User: The target is a DUF1963 domain-containing protein from Pseudomonadota.

Target sequence: MTKIFDIFKNKSDTPPELWSEVEPLVAPYKKETWVPATTKGSTSYLASKFSGIPALLKGEEWPCCGSCKKPMQLFVQLNSNNLPDSVKGIFGDGLLQAFYCTNSEDECDEICESYFPFSKATSARLISLDESELVEHTGNLVEETFPEKQITDWEAQDDYPNWEELEDLGVKLTEEHVSVMREMGFPREKDKLLGWPNWIQGVEYPSCPECNKAMKLVFQIDSEDNLPFMFGDAGCAHITQCEEHKEQLTIAWACG

Starting nanobody, numbered sequentially like the target: EVQLVESGGGLVQAGGSLRLSCAASGFTFRNYIFYWYRQAPGKEREWVAAIYRSGRTKYADSVKGRFTISRDNSKNTVYLQMNSLKPEDTAVYYCNVKPRGLGPGGIEYWGQGTQVTVSS

Computed backbone of the complex, before any changes:
């Protein structure tokens, strides 16, 4: 009863003429995405970074998993002052943080619904960038931490949505044109700011708990890019935010 | 072992209703998008409906308004309620899951199918 997709290994350049047929069809949906450039460690607790010690609010305890009660690992911290100039303010003003329970010893290791938005095994938030209200914690409470990587620069790239999202937007591509989009690498894989989500199973934007509107992509975390972490079977995570309620954020993921 | 088992097919008069079930096992049901497809004699298999992990649904134009896909995560079962059936709905109906539905390198699973016959 099992079928296996043939895996096309061909990642060669597409012919310019074939892309010239597809590009006009998808051009209205072109977005910029930004790929983080990283270095080991960080120069500030307020830095945009993967892993490491989060900036915390005064008097706050380290964010813990709602299931196992152990400290959650900081996956990403984005400082709004370190964004590309053209998209400053995109998620509001402050530190955007995503925490993920990486505890392998308890029930979280066996059954974790962290793939759903607003899971108690994850947390995504925006906190004020008022240094008088922030504290640099003296150590990492998470036992198995990933190497800290500071984001030092952003590289802009063009991005386009996948075929299912294009159909939702009123654009139907032929199978040949879908293949061209894949060969060109759209939507972009890997860690990125903004752009179009690289959906694994299908298009799934979370709903805002306050207004029920679809939440928008802010940041994509891919398996084993800047974090040596795999979301299930080579999955991809998306941090999304309500456009009208900037305090409503979540991280969710899908895998194969 | 991943299994998808369809049931609920049969013979029905035009204008009638049927409810198909797909029992799934061998994987974390709640974490997947499920599909119904159908294949009429001499035709290629065609998509009918999808239900996403959130419960959001999508339908082919030919069945929109007449068919309803649903899921019960507590029973690991997907349903297809088919109302106002027409002779052109006659087909074998398949339940399907595609772990990497939007990307290469995924695995897809199919049930054995259940026959639906709509007589005029």

Expert: All structures and effects here come from comparing computed models of the complex, not from measurement.

User: What does p.Arg30Asn do to the nanobody?

Expert: It is predicted to be severely damaging. Arg30, in CDR1, lies against the target's Glu113 and Phe116 and forms a salt bridge with Glu113. With asparagine, the nanobody has no reliable placement, probably because this short, neutral side chain cannot replace the charge pair.

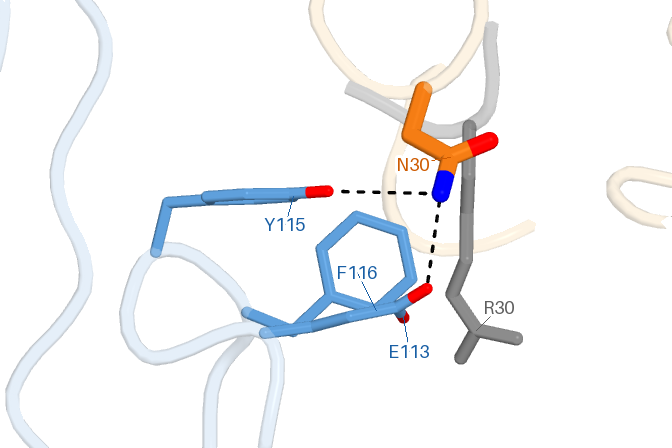
Binder mutation p.Arg30Asn near target Glu113, Tyr115 and Phe116, with the old side chain gray, the new one orange and target residues blue. These views use one predicted model apiece and draw its polar contacts as dashes; some don't hold up in repeat predictions, and the text doesn't count them.

User: What about p.Ile107Tyr, in CDR3?

Expert: The prediction is strongly damaging. Ile107 makes no consistent contact with the target, yet tyrosine leaves the binding mode uncertain. The contacts do not explain why.

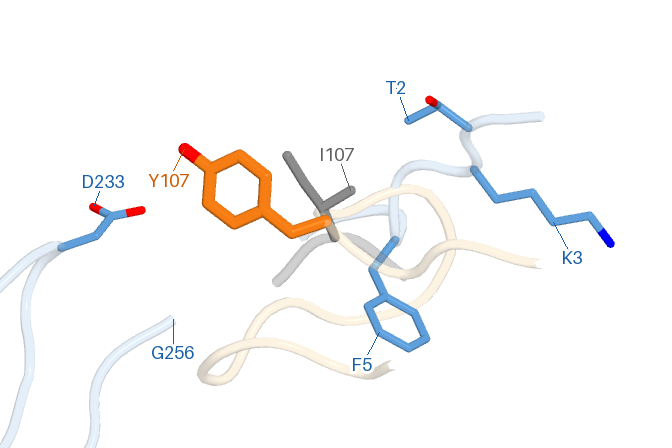
Mutation p.Ile107Tyr, overlaid on the baseline pose, near target Phe5, Asp233 and Gly256.

User: How does p.Leu102Gly fare?

Expert: This candidate is predicted to be highly damaging. In CDR3, Leu102 nestles among the target's Asn162, Trp163, Glu164, Trp199, Gln201 and Gly202, and shares a backbone hydrogen bond with Ile200. Glycine yields no convincing complex. Removing the side chain likely empties this partly aromatic site and loosens the loop.

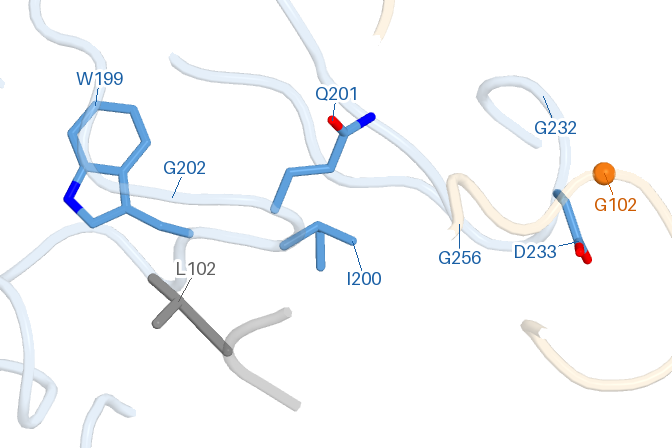
Mutation p.Leu102Gly, overlaid on the baseline pose, near target Trp199, Ile200, Gln201 and Gly202.

User: And p.Tyr52Leu, in CDR2?

Expert: Leucine is predicted to be very damaging here. Tyr52 hydrogen-bonds to the target's Glu164 and rests against it, Gly202 and Glu204. The candidate has no dependable orientation, perhaps because leucine offers neither the flat ring nor the hydroxyl.

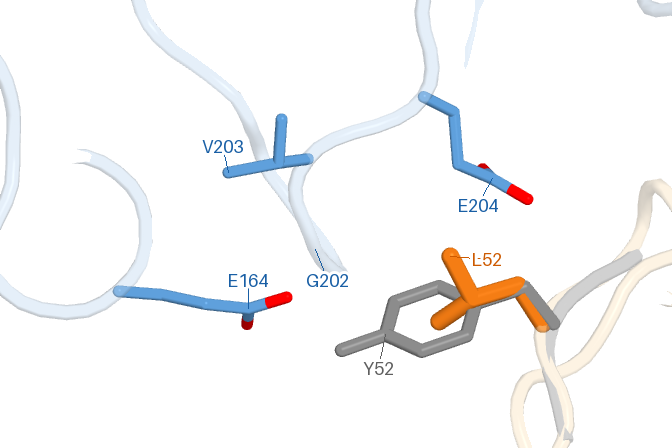
Mutation p.Tyr52Leu, overlaid on the baseline pose, near target Glu164, Gly202 and Glu204.

User: What happens with p.Tyr52Glu?

Expert: It too is predicted to be severely damaging, and the placement is again uncertain. Glutamate would put a negative charge beside the target's Glu164 and Glu204. Together, the two replacements suggest that this spot suits an uncharged ring able to donate a hydrogen bond.

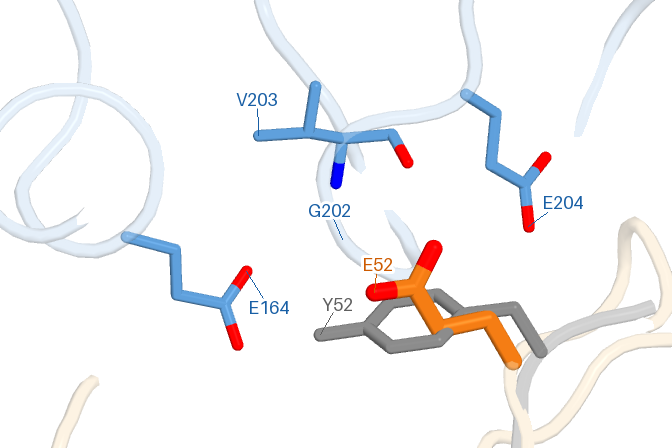
Mutation p.Tyr52Glu near target Glu164, Gly202, Val203 and Glu204.

User: What is the effect of p.Pro104Asn?

Expert: A strongly damaging one is predicted. Pro104, in CDR3, has no persistent target contact in this baseline, and the asparagine candidate settles into no clear pose. A change in loop shape is possible, but the contacts give no explanation.

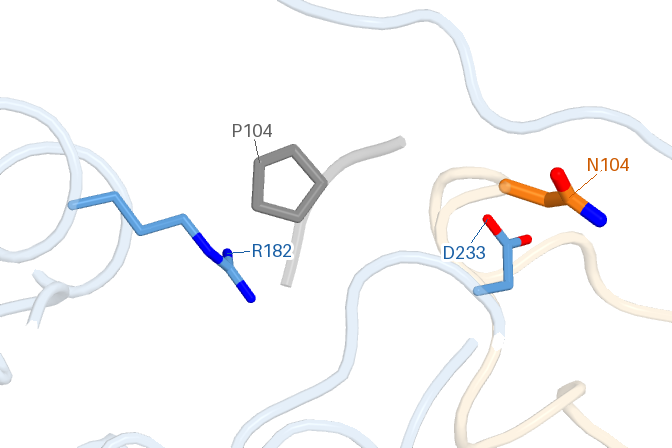
Mutation p.Pro104Asn, overlaid on the baseline pose, near target Arg182 and Asp233.

User: How about p.Arg30Phe?

Expert: Phenylalanine is predicted to be highly damaging, with no trustworthy complex emerging. A ring could in principle lie against the target's Phe116, but it cannot form a salt bridge with Glu113. Since asparagine also fares badly, arginine's charge and reach probably matter more than bulk alone.

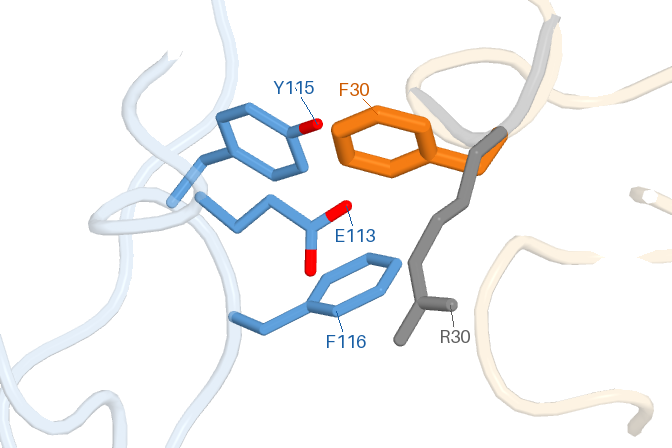
Mutation p.Arg30Phe, overlaid on the baseline pose, near target Glu113, Tyr115 and Phe116.

User: What does p.Arg100Gly do?

Expert: It is predicted to be damaging, though less so than the preceding mutations. Arg100, in CDR3, touches the target's Ile200 and Gly256 and hydrogen-bonds to the backbone of Asp233 and Ala234. With glycine the arrangement becomes uncertain, plausibly because no side chain remains to bridge these target loops.

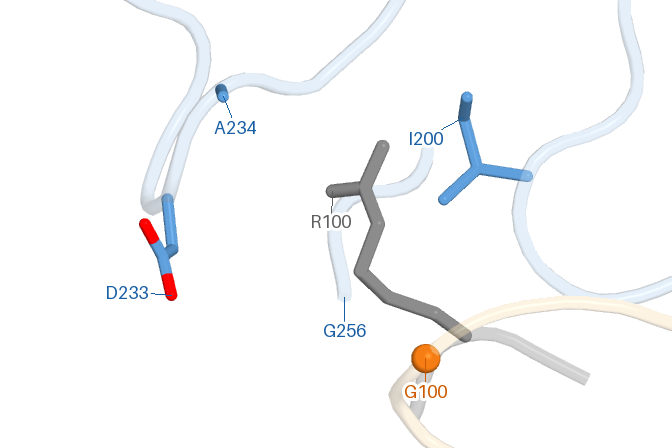
Mutation p.Arg100Gly near target Ile200, Asp233, Ala234 and Gly256.

User: And p.Arg53Ile?

Expert: The models predict a severely damaging effect. Arg53, in CDR2, contacts the target's Phe116, Glu204 and Ala254. It holds Glu204 through both a salt bridge and a backbone hydrogen bond, and also bonds to the backbone of Trp253. The isoleucine candidate cannot be placed reliably, likely because a short, branched hydrocarbon supplies neither the charge nor the side-chain hydrogen bonds.

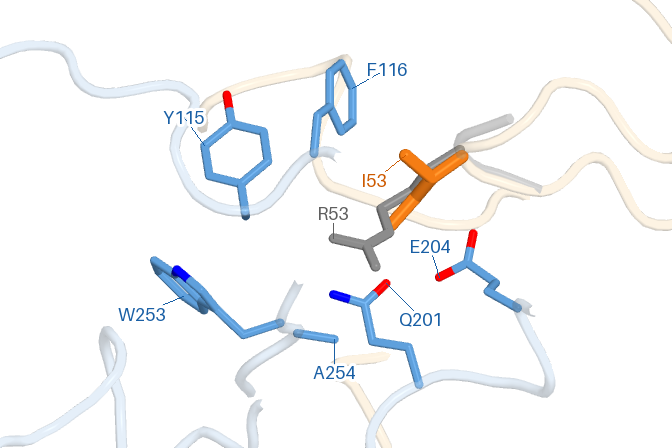
Mutation p.Arg53Ile, overlaid on the baseline pose, near target Phe116, Glu204, Trp253 and Ala254.

User: What comes of p.Gly101Phe?

Expert: It is predicted to be very damaging. Gly101 brings CDR3 close enough to form a backbone-to-backbone hydrogen bond with the target's Ile200. Phenylalanine leaves the pose unresolved; its ring may crowd this close approach, or the loop may need glycine's backbone freedom.

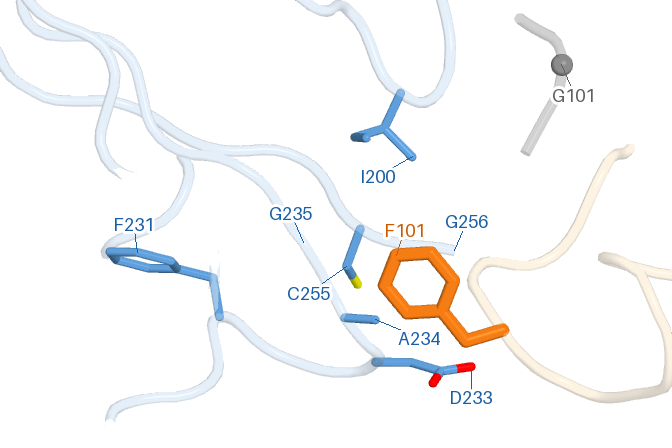
Mutation p.Gly101Phe, overlaid on the baseline pose, near target Ile200, Phe231, Asp233 and Cys255.

User: How does p.Leu102His compare with the baseline?

Expert: Histidine is predicted to be damaging, although less severely than glycine at this position. Again no well-defined complex forms. Histidine retains some bulk, but its polar, flat ring probably fits the site by the target's Trp163 and Trp199 less well than leucine does.

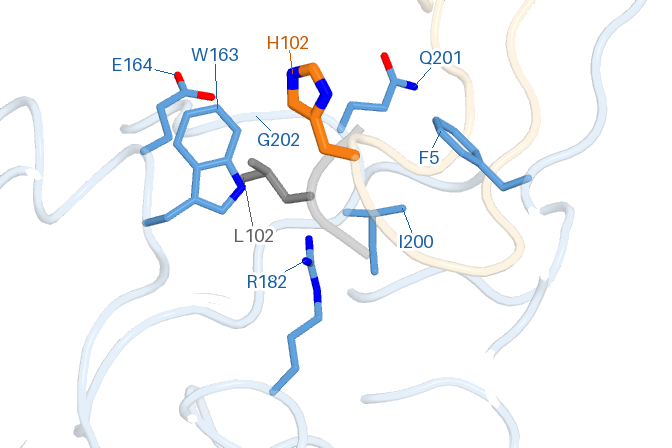
Mutation p.Leu102His, overlaid on the baseline pose, near target Trp163, Glu164, Ile200 and Gln201.

User: What about p.Ser54Phe?

Expert: This one is predicted to be advantageous. Ser54, in CDR2, only grazes the target's Glu204, whereas phenylalanine lies against Phe116, Pro117, Glu204, Pro206 and Ala252. The ring probably helps by covering a largely nonpolar patch that serine leaves open.

Elsewhere, the binder's Arg56 gains a salt bridge with the target's Asp168, while Leu102 loses its contacts with Glu164 and Gly202 and its backbone bond to Ile200. The candidate becomes the baseline, so Phe54 carries forward.

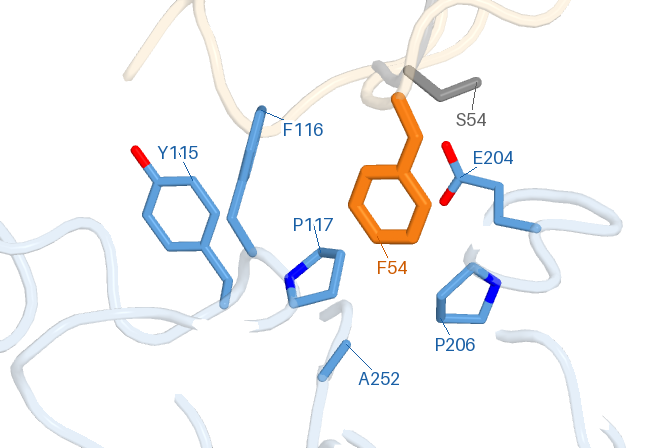
Mutation p.Ser54Phe near target Phe116, Pro117, Glu204, Pro206 and Ala252.

User: On that baseline, what does p.Pro104Arg do?

Expert: It is predicted to be tolerated, with essentially no net change. Pro104 now touches the target's Glu175 and Val178. Arginine instead forms salt bridges with Glu189 and Asp222, rests on Ile200 and hydrogen-bonds to the backbone of Ala234, while the binder's Phe54 loses contact with Ala252.

The gains may be offset by the lost packing and the cost of immobilizing a flexible, charged side chain. Proline is thus not indispensable on this baseline, but the mutation is not kept.

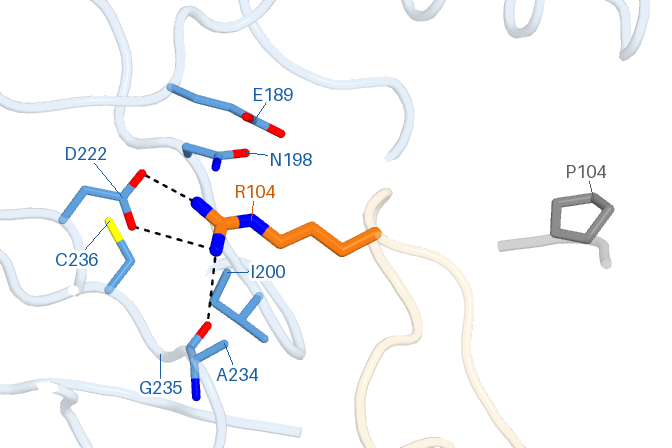
Mutation p.Pro104Arg, with the baseline overlaid on the new pose, near target Glu189, Ile200, Asp222 and Ala234.

User: And p.Gly103Glu?

Expert: The prediction is strongly advantageous. Gly103, in CDR3, merely brushes the target's Trp163 and Arg182; glutamate packs against Arg182, which sits in a helix. Their opposite charges may help, although no salt bridge is modelled.

The neighboring Leu102 also recovers its contacts with the target's Glu164 and Gly202 and its backbone bond to Ile200, suggesting that glutamate helps seat the loop. This candidate becomes the baseline.

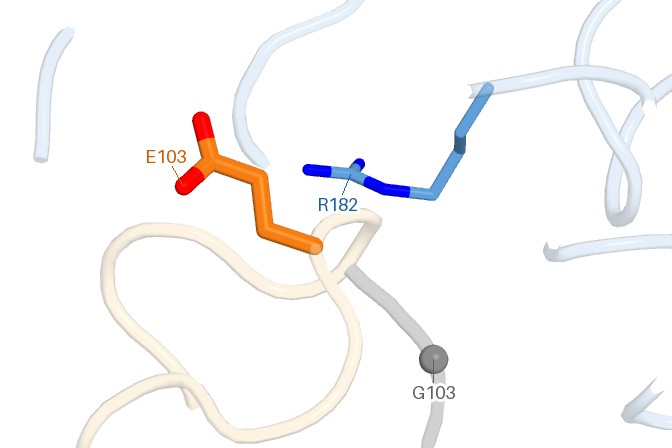
Mutation p.Gly103Glu, with the previous baseline overlaid on the new pose, near target Arg182.

User: Which design comes out best overall?

Expert: The one carrying p.Ser54Phe + p.Gly103Glu. Its interface is confidently modelled and is predicted to be far better than the starting one.

Its sequence is: EVQLVESGGGLVQAGGSLRLSCAASGFTFRNYIFYWYRQAPGKEREWVAAIYRFGRTKYADSVKGRFTISRDNSKNTVYLQMNSLKPEDTAVYYCNVKPRGLEPGGIEYWGQGTQVTVSS

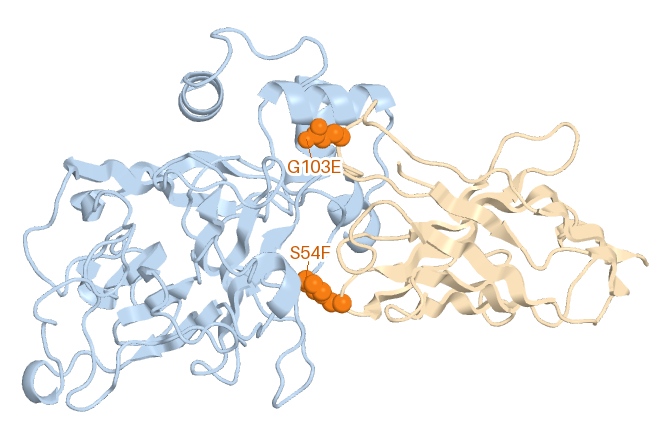
The whole final complex, with the target pale blue, the binder pale orange and the side chains from p.Ser54Phe + p.Gly103Glu as orange spheres.

User: What does this target want from a binder?

Expert: The predictions favor long, positive side chains facing its acidic residues: binder Arg30 at Glu113 and Arg53 at Glu204. Arg56 and Lys58 also pair with the acidic helix bearing Glu164 and Asp168, though neither is varied here. Position 52 appears to need tyrosine's ring and hydroxyl, and position 54 benefits from an aromatic ring against the target's Phe116, Pro117 and Pro206.

In CDR3, they favor Arg100 reaching the target's backbone, a compact Gly101 beside Ile200, a nonpolar Leu102 by Trp163 and Trp199, and Glu103 against Arg182.

They argue against neutral replacements for those arginines, leucine or negative charge at 52, bulk at 101, and a tiny or polar residue at 102. Even positions without steady contacts call for care, as Asn104 and Tyr107 show, and extra salt bridges, like those of Arg104, need not improve predicted binding.